The target is a SnoaL-like domain-containing protein from Actinomycetes.

Target sequence: MTTRTPTVLDRYIGLADRAVHEEAALQELLALFAPGATVRIGPEPVRGREAVAAFYRAHFAALADSRHYWNTTVLEDGTLRAEWAAAARTADGGLMTVAGVEHARVDADGLIADLHNTFTRPPG

Starting nanobody, numbered sequentially along its chain: QLQLVESGGGLVQAGGSLRLSCTASGSALVMGWFRQGPGKEREFVAVIKVNGITAYYVDSVKGRFTISRDNAKNTLYLQMNSLKSEDTAVYYCAAITLTNLTRIYWGKGTRVTVSS

Modelled complex:
Amino acid sequence: MTTRTPTVLDRYIGLADRAVHEEAALQELLALFAPGATVRIGPEPVRGREAVAAFYRAHFAALADSRHYWNTTVLEDGTLRAEWAAAARTADGGLMTVAGVEHARVDADGLIADLHNTFTRPPG
Amino acid sequence: QLQLVESGGGLVQAGGSLRLSCTASGSALVMGWFRQGPGKEREFVAVIKVNGITAYYVDSVKGRFTISRDNAKNTLYLQMNSLKSEDTAVYYCAAITLTNLTRIYWGKGTRVTVSS
């Protein structure tokens, strides 16, 4: 009997709060992506290892703190779906809330090949 | 929308120095430098938070490049010392604003060529 492990999408969201503060957590989060991964958090997709790293480094630098909550579902075709919400302090000391739904397509190596977020409550 | 204008690029000998500037049309929460060398993807160089103190660098430039910002002038700087031929690239200013945390604003870039 094996214990259930979290999906790669659970690991991704679970690292986000630590990645605000810890370089090691940011590197661990970036390692979850396939080399050619596409990430769409806002309106424009970001593609490839270096561009994805640039995006997340800039994104987490904009925050002073955050706390995420989420639920994950594995869809029939293997796509991972997460409904998520967070509160965050911005780097200038402000407070915001945000929520959305993320879908992740996972490749044969278990890495995120595509990640697509749709906000249900935009950052603000 | 935030506009970013880079300046200070040019031709410089290996071992030399160059200072890049980027003027923003308004306040930015995070500002940084990225670069795209010939035939390469755009890569991270350095980023600095609004406090003007907390900065991060790609390993290949640590000890040679210094990022700084002057919030009163909405201006970002990159002091580049001990330049190498592999630093040849178009350097792009990037910023995130508080009003749209999901969008990176980009400048049009300034070319840096390091000759051997």
């Amino acid at each position: 009997m094996t214990t259930r492990t979290p999906t790669v999408l659970d690991r991704y969201i679970g690292l986000a709060d630590r990645a605000v503060h810890e370089e090691a957590a940011l590197q661990e989060l970036l390692a979850l992506f396939a080399p050619g991964a596409t990430v769409r958090i806002g309106p424009e997709p970001v593609r490839g290892r270096e561009a994805v790293a640039a995006f997340y480094r800039a994104h987490f630098a904009a925050l002073a703190d955050s706390r995420h909550y989420w639920n994950t579902t594995v869809l029939e075709d293997g796509t991972l779906r997460a409904e998520w919400a967070a509160a965050a302090r911005t780097a200038d000391g402000g407070l915001m809330t945000v929520a959305g739904v993320e879908h992740a397509r996972v490749d044969a190596d278990g890495l995120i090949a595509d990640l697509h977020n749709t906000f249900t409550r935009p950052p603000g | 929308q935030l506009q970013l204008v880079e300046s200070g690029g040019g031709l410089v000998q290996a071992g030399g120095s160059l200072r890049l500037s980027c003027t923003a049309s308004g306040s930015a929460l995070v500002m940084g430098w990225f670069r795209q060398g010939p035939g390469k993807e755009r890569e991270f160089v350095a980023v600095i938070k609004v406090n003007g103190i907390t900065a991060y660098y790609v390993d290949s430039v640590k000890g040679r490049f210094t990022i700084s910002r002057d919030n009163a002038k909405n201006t970002l700087y990159l002091q580049m010392n001990s330049l190498k031929s592999e630093d040849t690239a178009v350097y792009y200013c990037a910023a995130i604003t508080l009003t749209n945390l999901t969008r990176i604003y980009w400048g049009k870039g300034t070319r840096v060529t390091v000759s051997s």

All structures and outcomes here are computed predictions, and none has been confirmed by experiment.

## Position 98

Would a mutant with L to D at binder position 98 bind better than the template (the best design so far, here the starting nanobody)?

Result: Probably not; they are predicted to be about even. L98 rests against target T90, while the aspartate mutant cannot be placed reliably. The contacts do not explain why a charge costs so little here. The template stays.

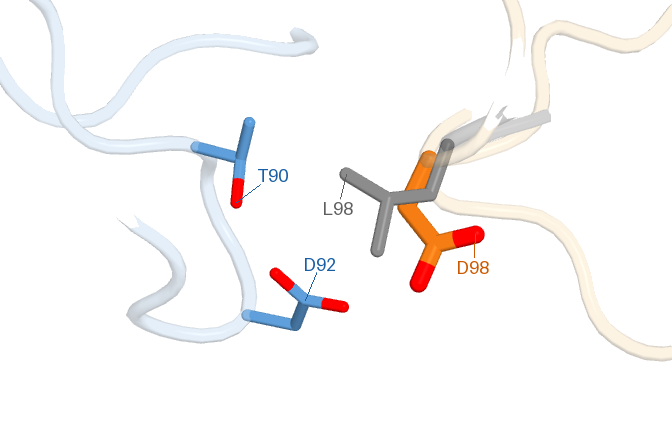
L to D at position 98 beside target T90 and D92, with the old side chain gray, the new one orange and target residues blue. These views use one predicted model apiece and draw its polar contacts as dashes; the description keeps to bonds found in a majority of the models.

## Position 49

What does K to W at position 49 do to predicted binding?

Result: Decline. K49 lies against target A61, and with tryptophan the binder has no dependable placement. A broad, rigid ring may not fit where a slender, flexible lysine does.

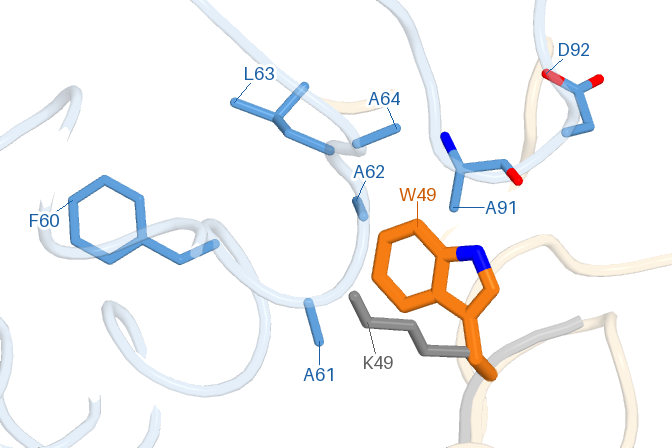
K to W at position 49, overlaid on the template's pose, with target F60, A61, A62, L63, A64, A91 and D92.

## Position 50

Is binding worse or better with V to D at position 50?

Result: Worse, by prediction. V50 touches target A91 and D92. The mutant's arrangement is uncertain, but an aspartate here would plausibly be repelled by the negative charge of target D92.

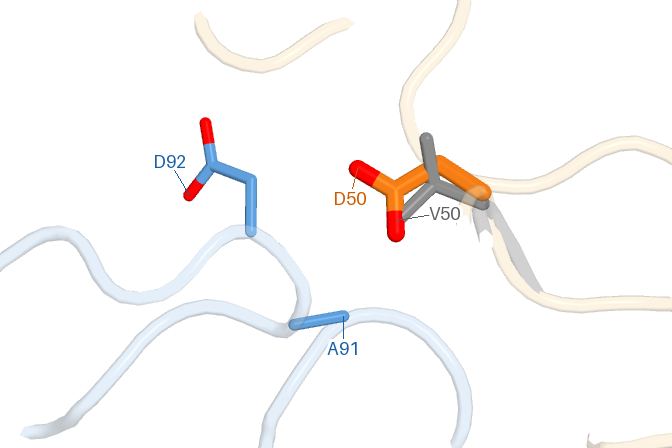
V to D at position 50, with target A91 and D92.

## Position 104

With I to G at position 104, does the mutant retain, exceed or fall short of the template's binding?

Result: It is predicted to fall short. I104 sits against F55 and A58 on a target helix, and the mutant finds no clear binding position. Glycine has no side chain, so it probably gives up this hydrophobic contact.

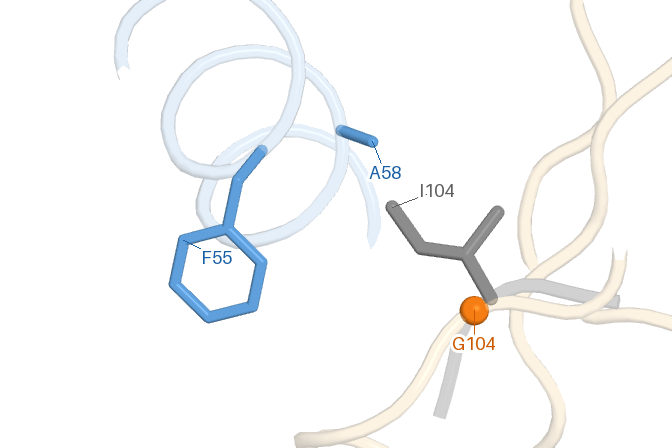
I to G at position 104, with target F55 and A58.

## Position 50 again

If built, would a mutant with V to L at position 50 beat the template?

Result: Probably not; weaker binding is expected. Valine's contact with target A91 and D92 gives way to an unresolved interface. Leucine is also nonpolar but reaches farther, which suggests that room beside this target loop is limited.

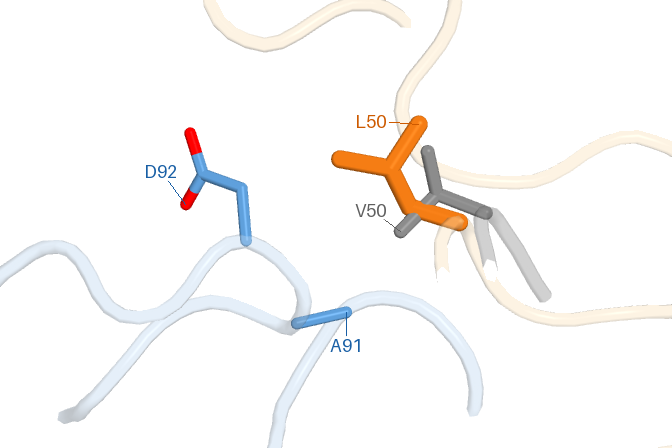
V to L at position 50, with target A91 and D92.

## Position 96

What verdict describes the computed effect on binding of I to E at position 96?

Result: Decline. I96 meets target A58, whereas the mutant yields no trustworthy complex. Alanine's methyl group offers nothing to balance a charge, so burying glutamate against it is likely to be costly.

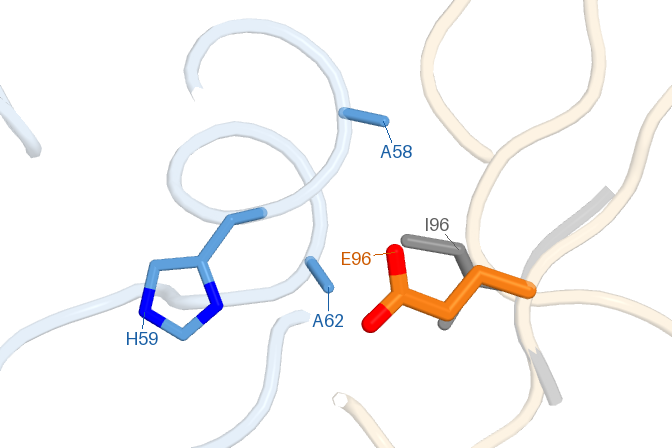
I to E at position 96, with target A58, H59 and A62.

## Position 96 again

Does I to H at position 96 make binding worse or better?

Result: Worse, as modelled. The substitution removes the isoleucine that touches target A58, and where histidine would sit is unclear. Its polar ring may suit this nonpolar spot poorly, much as glutamate does.

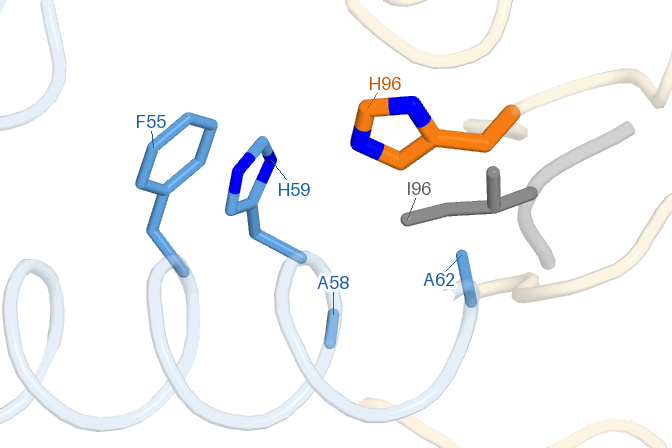
I to H at position 96, with target F55, A58, H59 and A62.

## Positions 30 and 56

Does a mutant with V to Y at position 30 and Y to F at position 56 match, exceed or fall short of the template?

Result: It falls short in predicted binding. V30 lies against target A61 and A62, binder Y56 has no consistent partner, and the mutant cannot be positioned with confidence. Tyrosine at 30 could crowd the target helix, but the two effects cannot be separated.

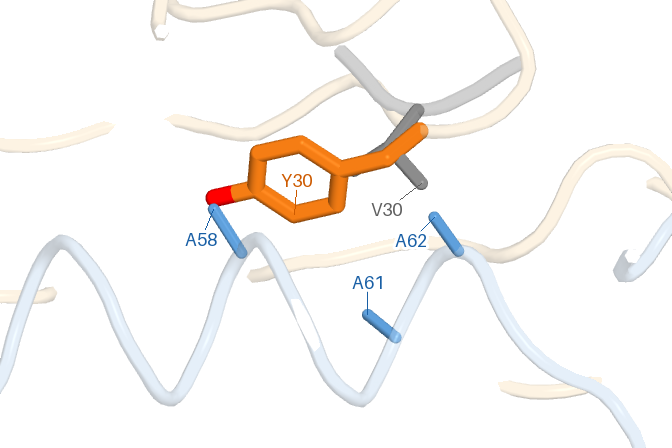
V to Y at position 30, with target A58, A61 and A62.

## Position 101

Would L to F at position 101 give a better binder than the template?

Result: Probably not; the prediction puts them about level. L101 touches target M96. F101 keeps that contact, reaches target H59, A62, L63 and P123, and forms a backbone hydrogen bond to H59. Binder I96 and I104 also meet H59, while binder L98 leaves target T90. The wider contact brings no clear predicted gain, and the template is unchanged.

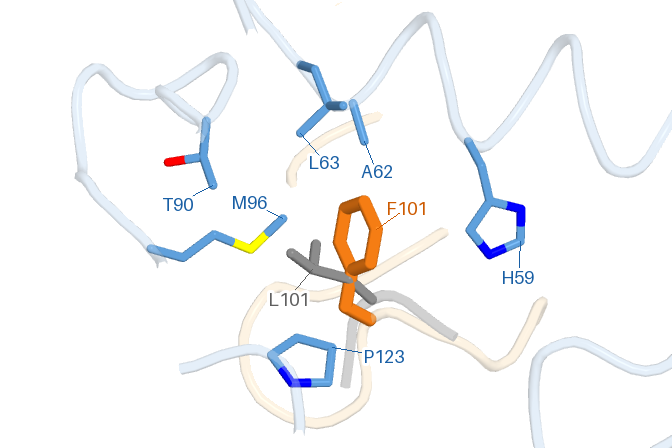
L to F at position 101, with target H59, A62, L63, T90, M96 and P123.

## Positions 47 and 101

What is expected for binding with V to K at position 47 and L to T at position 101?

Result: Decline. V47 has no regular contact with the target, L101 leans on target M96, and the mutant's placement is unreliable. The added charge, the polar, branched threonine or both could be responsible.

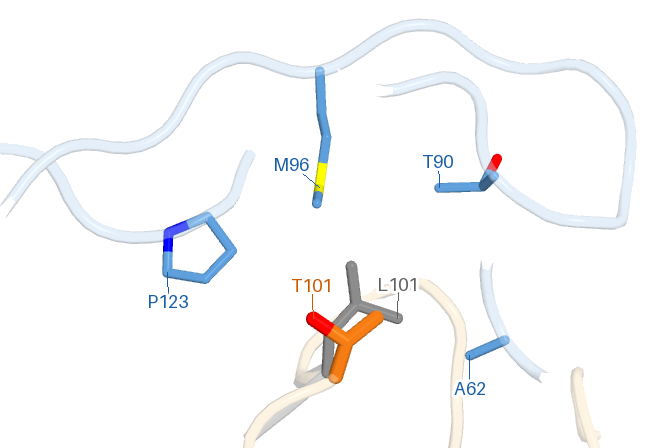
L to T at position 101, overlaid on the template's pose, with target A62, T90, M96 and P123.

## Position 101 again

Is binding worse or better with L to G at position 101?

Result: Far better, by prediction, and this mutant becomes the template. Where leucine meets target M96, glycine only grazes target G42, P43, F119 and P123, and the binder shifts. Binder L98 trades target T90 for A62 and M96, binder K49 gains target A91, and binder T102 leaves target F119.

Glycine can adopt backbone angles that other residues disfavor, which may let the loop settle and bring L98 onto a more hydrophobic patch. Size alone is a poor explanation, since phenylalanine does about as well as leucine.

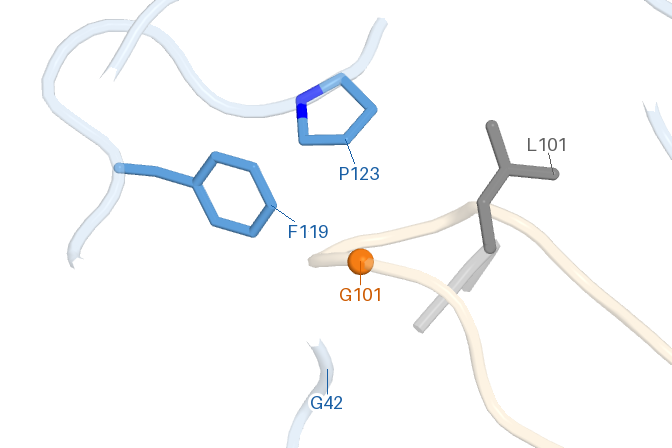
L to G at position 101, with the old binder overlaid on the new pose beside target G42, F119 and P123.

## Positions 50 and 103

With V to T at position 50 and R to V at position 103, does the mutant retain, exceed or fall short of the template's binding?

Result: It is computed to fall short. T50 keeps valine's contact with target D92 but loses target A91, as does binder K49. Position 103 touches target P43 with either residue. Threonine's hydroxyl may suit A91 less well than valine's methyl, though losing the arginine could also matter.

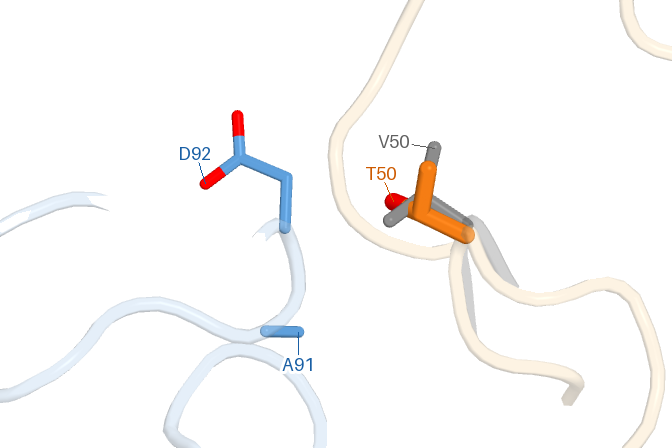
V to T at position 50, with target A91 and D92.

## Position 30

If built, would a mutant with V to A at position 30 outdo the template?

Result: Most likely, yes; the predicted gain is large, and it becomes the template. Valine touches target A61 and A62, while alanine touches only A61. Binder V47 now reaches target A61 and binder L98 reaches target L63, although binder R103 leaves target P43. The smaller side chain seems to let neighboring residues come closer to the end of the target helix.

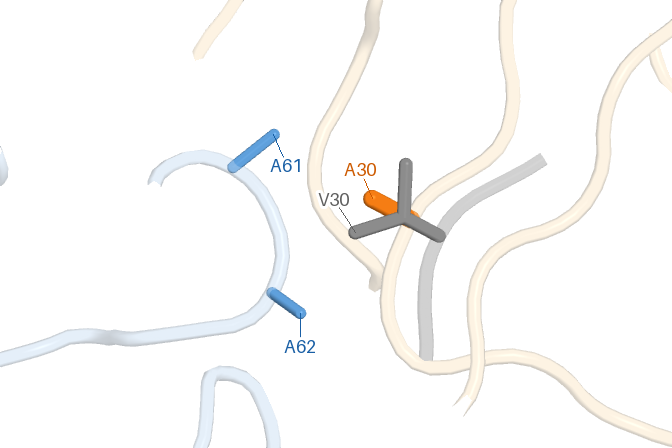
V to A at position 30, with target A61 and A62.

## Positions 30 and 102

Which word sums up predicted binding with A to V at position 30 and T to L at position 102?

Result: Decline, and a steep one. A30 touches target A61, while T102 nestles against target F55, A58 and H59 and hydrogen bonds to H59. No reliable complex emerges for the mutant. Valine reverses the preceding gain, and leucine lacks threonine's hydrogen-bonding hydroxyl, but leucine's share of the loss is unknown.

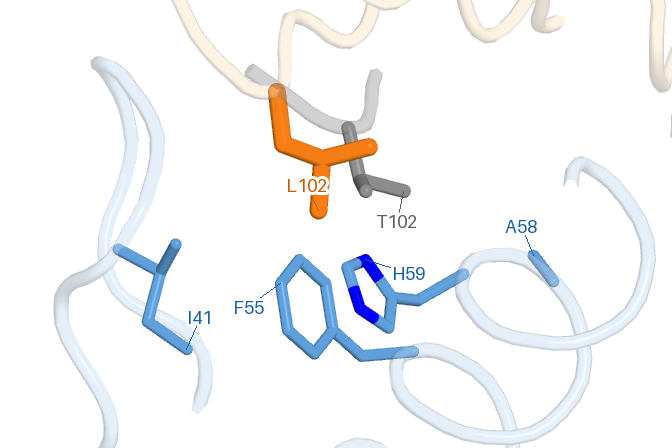
T to L at position 102, with target I41, F55, A58 and H59.

## Positions 50 and 96

Is binding worse or better with V to A at position 50 and I to A at position 96?

Result: Better, as modelled, and both substitutions enter the template. The alanines keep the same target partners: A91 and D92 for position 50, and A58 for position 96. Binder I104 and W106 gain target A54. Binder R42 meets target E50, and a close approach of like charges between binder E41 and target E50 disappears. Less bulk may allow a better seat along the helix, but neither substitution can take the credit alone.

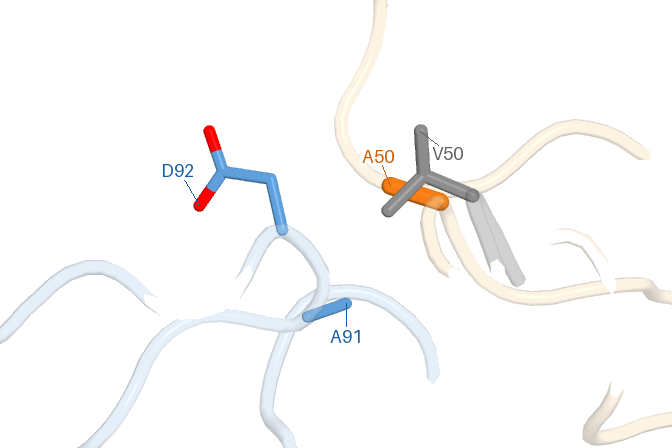
V to A at position 50, with target A91 and D92.

## Position 29

Does a mutant with L to I at position 29 match, exceed or fall short of the template?

Result: Its predicted binding falls short. Position 29 keeps target A62 and D92 but exchanges T90 for A91. Binder L98 loses target L63 and gains T90, binder T102 gains target A58, and binder R103 forms a salt bridge with target E44. Branching nearer the backbone may disturb the fit of L98, though the contacts do not clearly explain the loss.

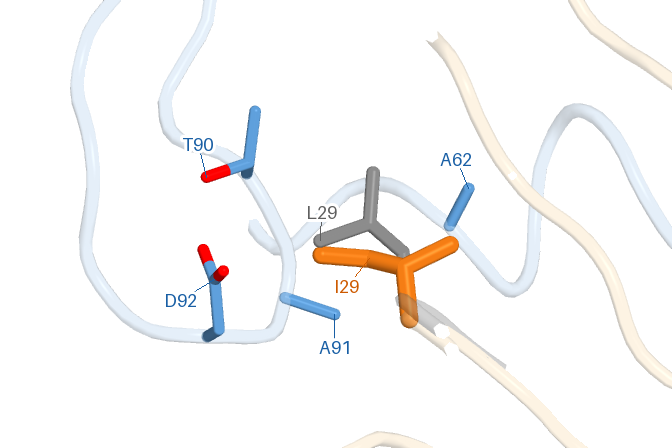
L to I at position 29, with target A62, T90, A91 and D92.

## Positions 30 and 101

Would a mutant with A to V at position 30 and G to H at position 101 beat the template?

Result: Probably not; it is expected to bind far more weakly. A30 rests on target A61, and G101 brushes target G42, F119 and P123. The mutant has no well-defined placement. Both substitutions remove a small residue that is strongly favored when introduced alone, so crowding and lost loop flexibility may each contribute.

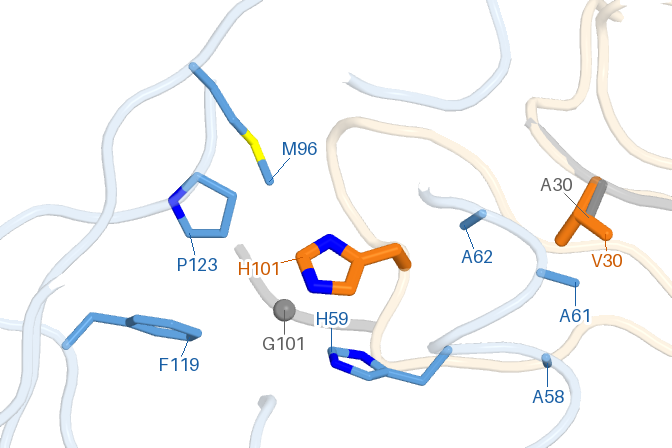
G to H at position 101 and A to V at position 30, overlaid on the template's pose, with target A58, H59, A61, A62, M96, F119 and P123.

## Position 104 again

What does I to F at position 104 do to computed binding?

Result: Decline, by a wide margin. Isoleucine spans target A54 and A58, while phenylalanine keeps only A58. Binder R42, V47 and K49 lose their contacts with target E50, A61 and A91, respectively, and the charge of binder E41 again sits close to that of target E50. Such scattered losses suggest that the ring levers the binder out of position.

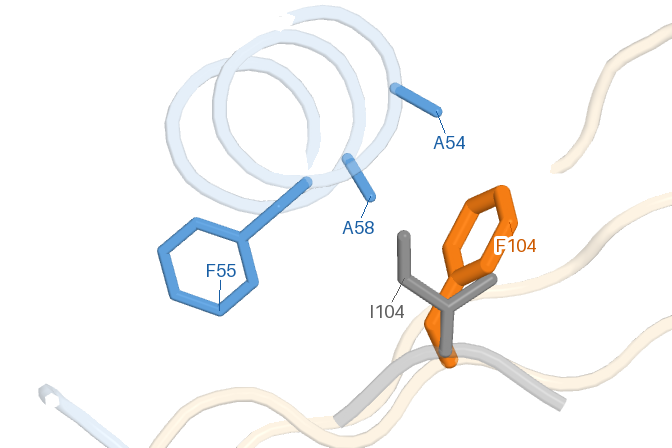
I to F at position 104, with target A54, F55 and A58.

## The best design and what the target favors

The best design is the template reached with alanines at positions 50 and 96: QLQLVESGGGLVQAGGSLRLSCTASGSALAMGWFRQGPGKEREFVAVIKANGITAYYVDSVKGRFTISRDNAKNTLYLQMNSLKSEDTAVYYCAAATLTNGTRIYWGKGTRVTVSS

It carries V to A at position 30, V to A at position 50, I to A at position 96 and L to G at position 101. It is predicted to bind far better than the start, and its interface is modelled with confidence.

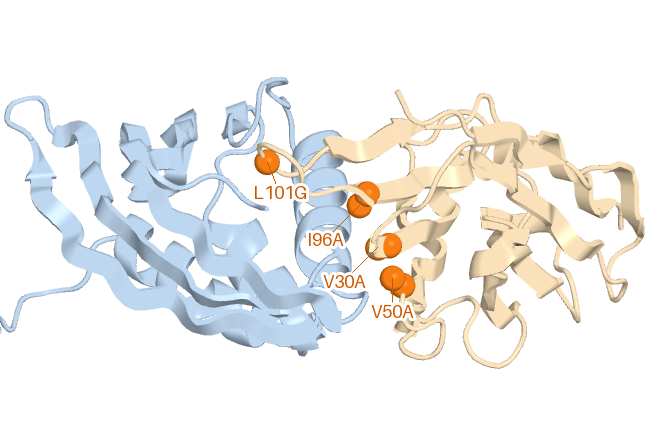
The final complex, with the target pale blue, the binder pale orange and side chains that differ from the start as orange spheres.

The predictions favor a close fit against the target's alanine-rich helix face (A54, A58, A61 and A62) and its loop at A91 and D92. On the binder, that means alanine at 30, glycine at 101, and alanines at 50 and 96, which are tested only as a pair.

Larger hydrophobic binder residues supply the surrounding contact. L29 meets target A62, T90 and D92, and L98 meets target A62, L63 and M96, although aspartate at 98 is about neutral in the starting design. I104 covers target A54 and A58, where a medium aliphatic side chain is favored over glycine or phenylalanine. Binder F34 and W106 also touch target A54, binder F44 touches target R57, and binder V47 touches target A61.

Polar contacts complete the modelled interface. Binder K49 hydrogen bonds to the backbone of target V20 and L63, binder T102 hydrogen bonds to target H59, and binder R42 forms a salt bridge with target E50.

The predictions argue against added bulk at binder positions 30, 49, 50 and 104, an acid at 50 or 96, histidine at 96, isoleucine at 29, and giving up the glycine at 101. They favor small residues where the two surfaces appear to meet most closely, with the hydrophobic and hydrogen-bonding side chains around them kept in place.